Student: The target is a DUF86 domain-containing protein from a Hadesarchaea archaeon: MREYHEFSEALKRLELIHTLGPENLVKFRFVVDLGERSVEEAVRALFRMGQLALGGKEPPGDDQQLISLLRRRKILSSAQVRKMRSLLTFRKALLEAKSGEESISAREVYAAFEKLRKDLTELGRTLYGYLPFEMRER

The starting nanobody, numbered sequentially like the target, is: QVKLEESGGGLVQAGGSLRLSCAASGRTSSIAIVGWFRQTPGKERELVAAIFRRSGTTHYADSVKGRFTISRDNAKSTVYLQMNSLKPEDTAVYYCAAFVVEPAAEYWGPGTQVTVSS

Co-folded model of the target and the binder:
Amino acid sequence: MREYHEFSEALKRLELIHTLGPENLVKFRFVVDLGERSVEEAVRALFRMGQLALGGKEPPGDDQQLISLLRRRKILSSAQVRKMRSLLTFRKALLEAKSGEESISAREVYAAFEKLRKDLTELGRTLYGYLPFEMRER
Amino acid sequence: QVKLEESGGGLVQAGGSLRLSCAASGRTSSIAIVGWFRQTPGKERELVAAIFRRSGTTHYADSVKGRFTISRDNAKSTVYLQMNSLKPEDTAVYYCAAFVVEPAAEYWGPGTQVTVSS
């Protein structure tokens, strides 16, 4: 399935970047840019998977409504709703992590990417299980 | 310890194609990621495409998806950017960049101009 493939490929890039360690996520603009773009793509693909998990009968008007519908249908737990909402502002979280002392910023940026990667992985697995069966096998 | 050299830039009409090459020399076995960036005057460089040297995993900016293809020839230590369906907004200086490991470092080529006329 296209949406899951795009999501899975973005997570693969984030895993590869994670192996480079904290200092490389702050010091080298190339690596930072690639990481941020990969998070953006994973988030976008995740939200499309959320739309597919609802089955399309009542498409949400925006991302916040999508998350609310996923909660109402018990597809996401309350904790997962908070995680998915936080993904809408991931750029702000990364910016805040970069704002401190250089050595502290490296550790905070690394932790922010790791949290994003973990949250995306958990939410992706949950939503994949609710996709229509025929989409999971394409 | 790694030197990058771009080639293949030039003037092309909208709808046309160009193929950029990034030849790497020196300690090329330590290159982990190669990418193409572009820059227009007054703006920051933006990532266009990247490829992980060993896995071949790729990334593309939204503005170029479906039109540009990044590829590699590890035997020649060269990375290519095939640019199809070019638009005037693709006009920029294109830079090749490489991230290497052990020790960690980032290298940039001198850039090659791509100009797309309408």

Tutor: Nothing here is measured in a lab; the structures and the verdicts on each mutation all come from computer prediction.

Student: The binder's G35, in CDR1, grazes target F30, and its F52, in CDR2, lies against target R13, L16 and L34. Would G35V/F52R change binding?

Tutor: Yes, predicted binding is far weaker, with no reliable pose. Arginine may be repelled by target R13 and suit the leucines poorly, but valine could share the blame.

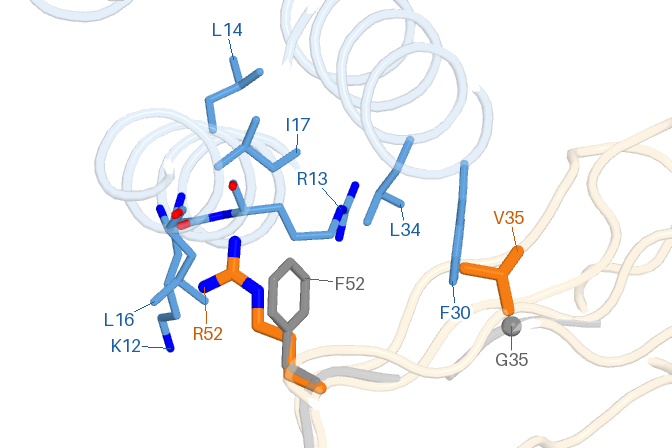
G35V/F52R overlaid on the baseline pose near target R13, L16, F30 and L34, with old side chains gray, new ones orange and target residues blue. Only one of the repeated predictions is pictured each time, with dashes for its possible hydrogen bonds; the text follows the consensus of the predictions, so the two can differ.

Student: A104, in CDR3, rests on target F28. Does binding survive A104R intact?

Tutor: No, it weakens sharply in the prediction, and the binder's placement becomes uncertain. Perhaps the loop, as it stands, lacks room for so long a side chain.

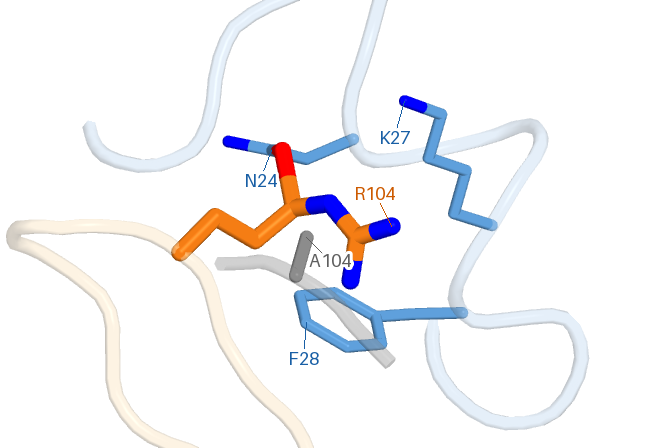
A104R with target N24, K27 and F28.

Student: A32, in CDR1, has no steady target contact, while A104 meets target F28. Does A32N/A104R make a weaker binder?

Tutor: Yes, a much weaker one is predicted, without a trustworthy pose. A104R alone does similar damage, so this says little about asparagine.

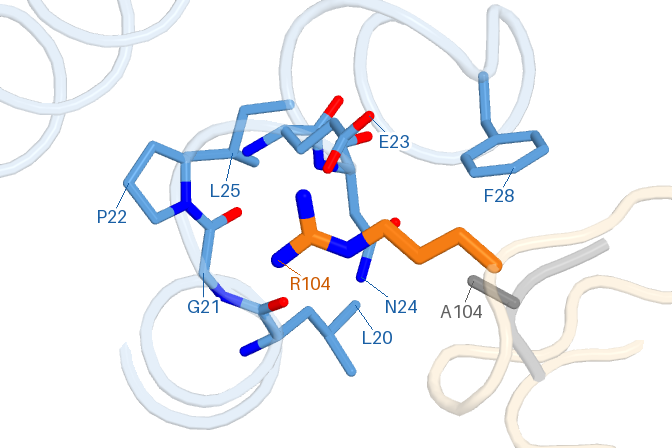
A104R overlaid on the baseline pose near target L20, N24 and F28.

Student: In CDR3, F99 touches target L20, N24, F28 and V31. E106 sits against target F28 and F30 and hydrogen bonds to F30's backbone. Would F99S/E106Y make the binder better?

Tutor: Probably not; it looks far worse, and no dependable complex emerges. Tyrosine may be unable to replace the carboxylate's hydrogen bond, though serine's part cannot be separated.

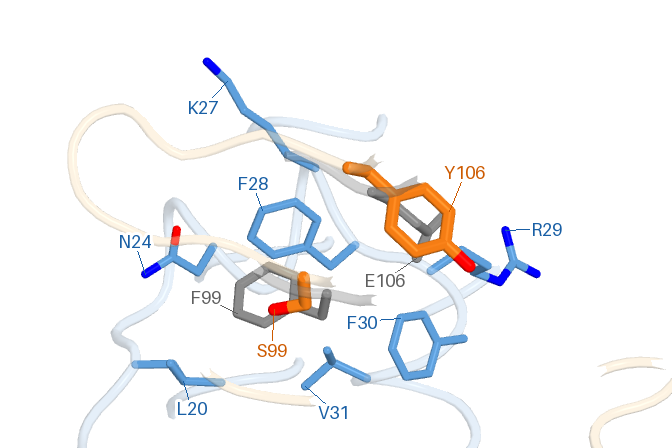
F99S/E106Y with target L20, F28, F30 and V31.

Student: G35 brushes target F30, and V101, in CDR3, brushes target L20. Should G35P/V101P be avoided?

Tutor: Yes, predicted binding drops and the pose is unresolved. Such light contacts explain little, but proline restricts the backbone, so either mutation might distort the binder.

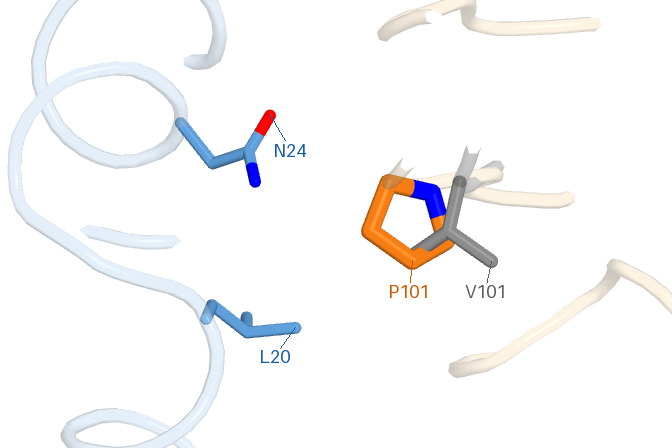
V101P with target L20 and N24.

Student: F99 covers the target patch around L20 and V31, and E106 holds target F30's backbone. Before I order F99V/E106I, does it hurt binding?

Tutor: Yes, predicted binding suffers badly, leaving no credible pose. Isoleucine's side chain cannot hydrogen bond, which may matter, though both positions again change together.

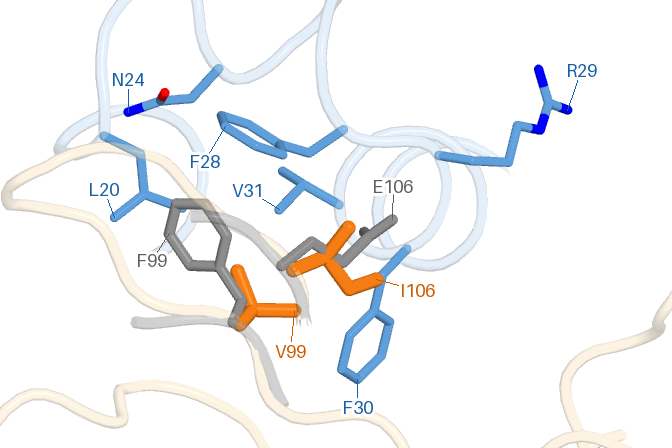
F99V/E106I overlaid on the baseline pose near target L20, F28, F30 and V31.

Student: H59, in CDR2, contacts target R13, L34 and R37 and hydrogen bonds to E41. A97, in CDR3, meets target F30. Would H59Q/A97V bind any differently from the baseline?

Tutor: Yes, more weakly, says the prediction, which settles on no pose. Glutamine may pack less well than histidine's ring, or valine may crowd target F30.

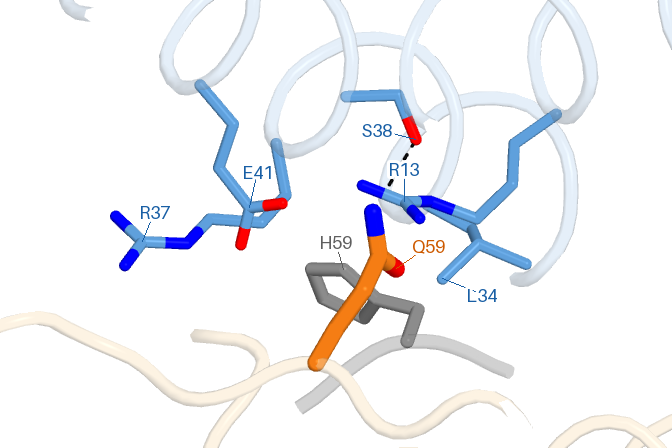
H59Q with target R13, L34, R37 and E41.

Student: F52 lies on target R13, L16 and L34, and F99 on target L20, N24, F28 and V31. Does binding survive F52T/F99K?

Tutor: No, modelled binding falls steeply, with no firm placement. Threonine probably covers less of the leucines, and lysine brings charge to a mostly oily patch. Either could be responsible.

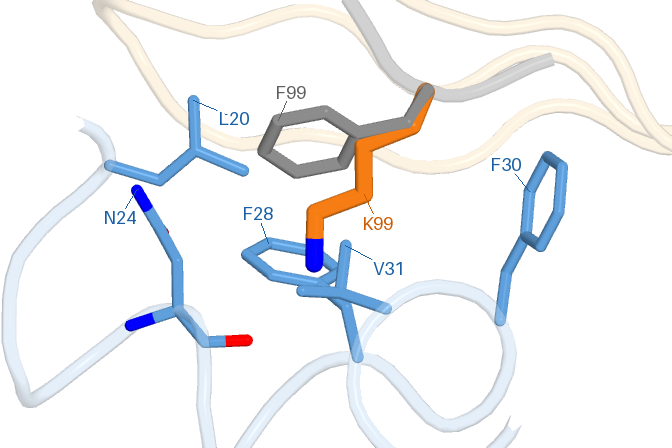
F99K overlaid on the baseline pose near target L20, F28 and V31.

Student: E106 reaches target F28 and F30, including F30's backbone. I wonder whether E106D weakens the binder.

Tutor: Yes, greatly, according to the prediction, and no convincing pose remains. Aspartate keeps the charge but is one carbon shorter, which suggests that reaching the target backbone matters.

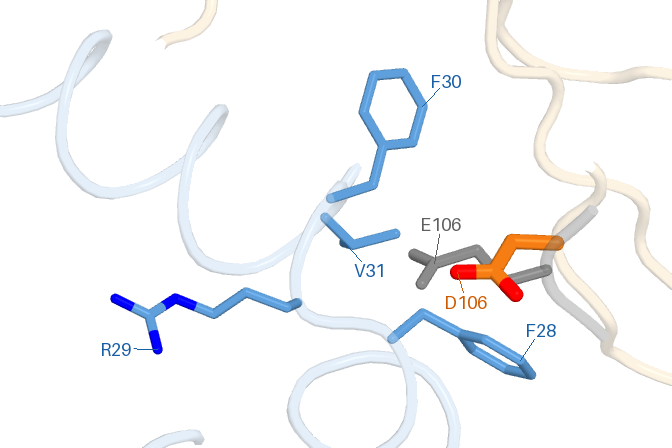
E106D with target F28, R29 and F30.

Student: F99 and A104 both touch target F28, and F99 also meets target L20, N24 and V31. Would F99R/A104D be an improvement?

Tutor: Probably not; it looks much worse, with the docking uncertain. Two charged groups may be costly to bury against this largely hydrophobic surface.

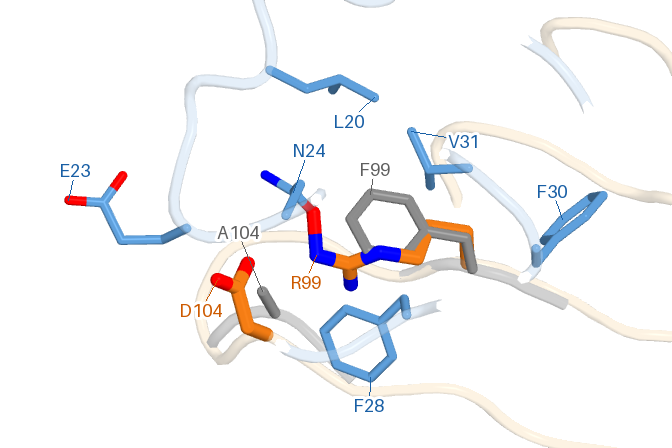
F99R/A104D with target L20, F28 and V31.

Student: G35 just reaches target F30, while F99 spans target L20, N24, F28 and V31. Should I avoid G35L/F99G?

Tutor: Yes, computed binding declines, and no pose is well supported. Leucine may crowd target F30, or glycine may leave a gap that nothing fills.

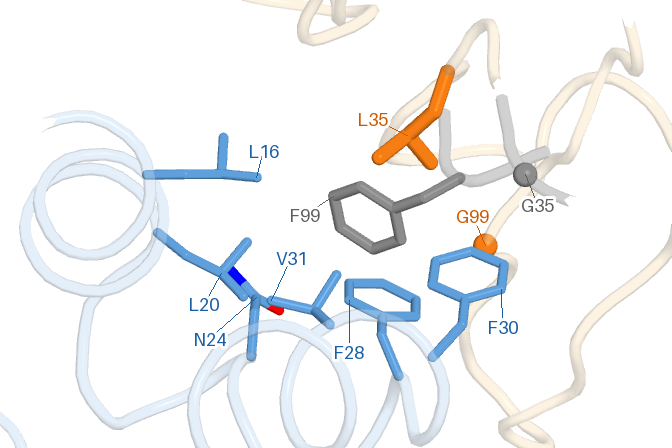
G35L/F99G with target L20, F28, F30 and V31.

Student: In CDR2, T57 leans on target R13, and T58's backbone hydrogen bonds to it. If I order T57W/T58Y, does binding suffer?

Tutor: Yes, the predicted loss is large, with no secure pose. Two bulky rings may disturb how this stretch lies beside target R13.

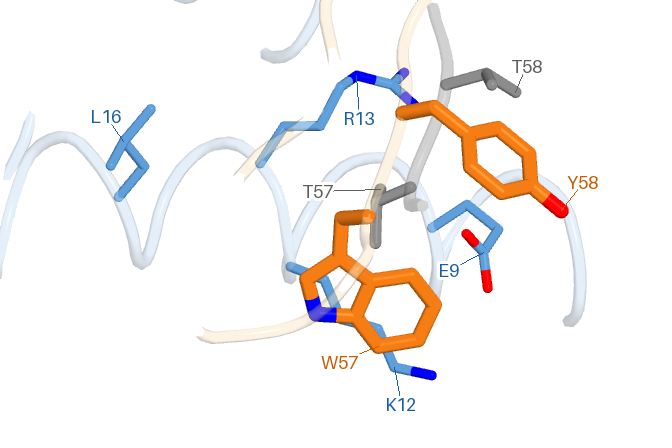
T57W/T58Y with target K12, R13 and L16.

Student: F99 sits on target L20, N24, F28 and V31, with A104 also on F28. Would F99S/A104R bind differently?

Tutor: Yes, far more strongly in the prediction, and it becomes the baseline. R104 keeps the contact with target F28 and hydrogen bonds to target L20's backbone. S99 only skims target L20, F30 and V31. Elsewhere, T57's packing shifts from target R13 to L16, and H59 loses target R37.

A104R alone is harmful, so the pairing seems essential: serine may clear the room that arginine needs. F99S is never tested alone, so its own effect is unknown.

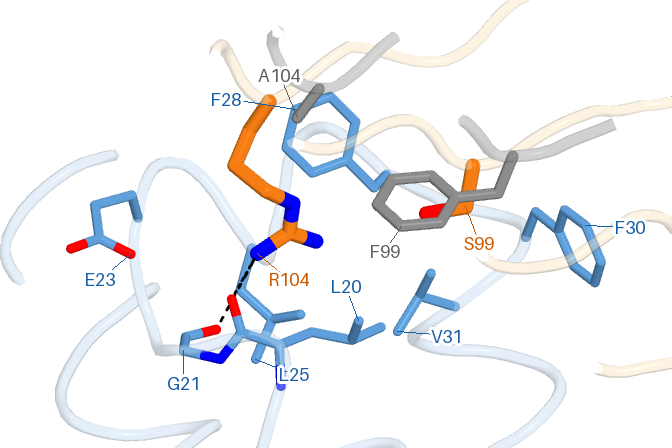
F99S/A104R with target L20, G21, F28 and V31.

Student: In this baseline, G35 still grazes target F30. Does binding come through G35Y intact?

Tutor: No, it is predicted to weaken greatly, and the pose becomes unreliable. Valine, proline and leucine here also accompany losses, but this step isolates the position. Glycine probably leaves space that target F30 needs.

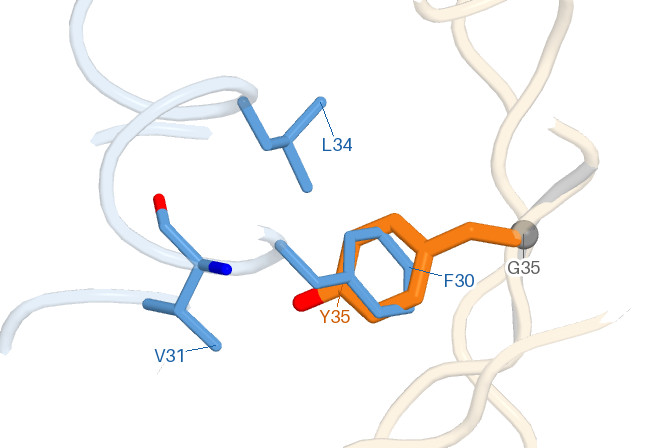
G35Y overlaid on the baseline pose near target F30, V31 and L34.

Student: The binder's V34, in CDR1, lightly touches target F30, and A50, in CDR2, sits against target F30 and L34. Does V34N/A50M give a weaker binder?

Tutor: Yes, much weaker by prediction, with no clear pose. Methionine may overfill a snug contact, or polar asparagine may unsettle the nanobody's fold.

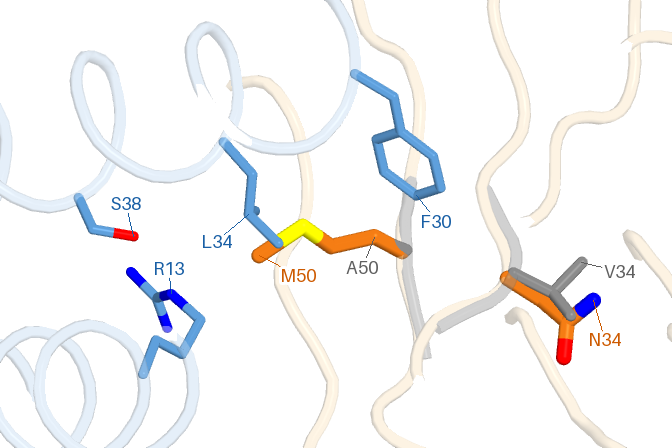
V34N/A50M overlaid on the baseline pose near target F30 and L34.

Student: T58 bonds to target R13 through its backbone. Would T58K make the binder better?

Tutor: Probably, yes; predicted binding improves, and T58K joins the baseline. The backbone bond persists, while the binder's framework L47 gains packing against target F30 and R104 against target L20. Lysine adds no contact of its own, so the benefit may be indirect; the contacts don't establish why.

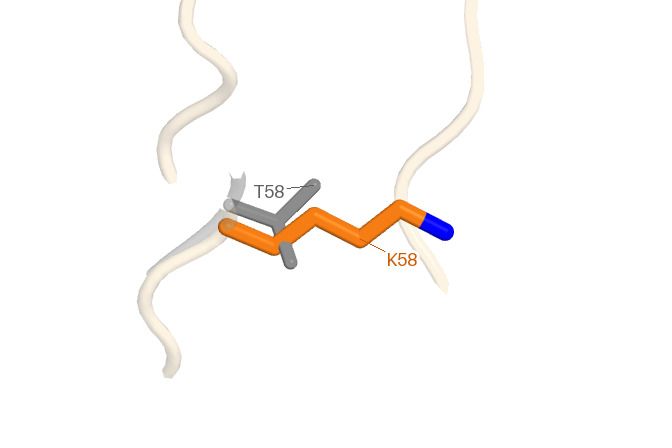
T58K, with no target residue close enough to be drawn.

Student: The binder's I33, in CDR1, touches target F30 and L34, and T57 now touches target K12, R13 and L16. Should I33V/T57V be avoided?

Tutor: No, it boosts predicted binding, and both mutations are kept. V33 retains target F30 but loses L34. V57 retains target R13 and L16 but loses K12, and E106 gains packing against target R29. Replacing threonine's hydroxyl with a methyl may suit target L16, though neither mutation can be credited separately.

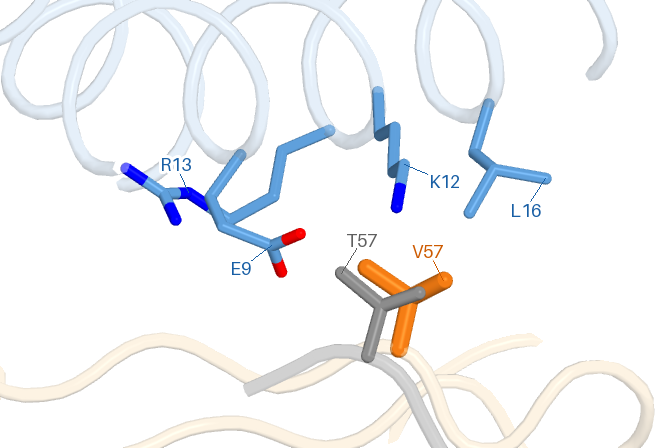
T57V with target K12, R13 and L16.

Student: Which design comes out best overall?

Tutor: The one carrying I33V/T57V/T58K/F99S/A104R, with a confidently modelled interface and far better predicted binding than the start: QVKLEESGGGLVQAGGSLRLSCAASGRTSSIAVVGWFRQTPGKERELVAAIFRRSGVKHYADSVKGRFTISRDNAKSTVYLQMNSLKPEDTAVYYCAASVVEPRAEYWGPGTQVTVSS

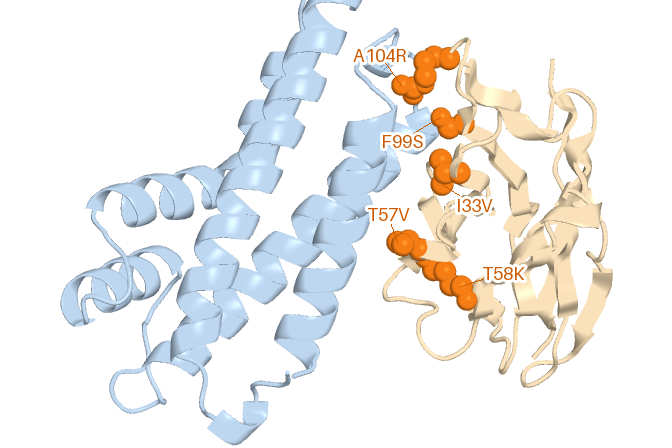
The whole final complex, with the target pale blue, the binder pale orange and side chains that differ from the start as orange spheres.

Student: What does this target want from a binder?

Tutor: The predictions favor a close, hydrophobic fit around target F30 and L34. The binder's V33, F37, L47, A50 and A97 surround F30, with glycine at 35 apparently leaving room. Binder F52 and H59 lay their rings against target R13 and L34, V57 meets target R13 and L16, and K58's backbone bonds to R13.

In CDR3, they favor polar side chains long enough to reach the target's backbone: E106 for R29 and F30, and R104 for L20 and G21, paired with small serine at 99. Framework D62 and K65 form salt bridges with target R44 and E41 respectively, though no step tests them.

The clearest things to avoid are bulk at binder position 35, shortening E106, and arginine at 104 while F99 remains. Replacing F52 or H59, enlarging A50 or A97, and putting rings at 57 and 58 also look unfavorable, though that evidence comes only from paired mutations.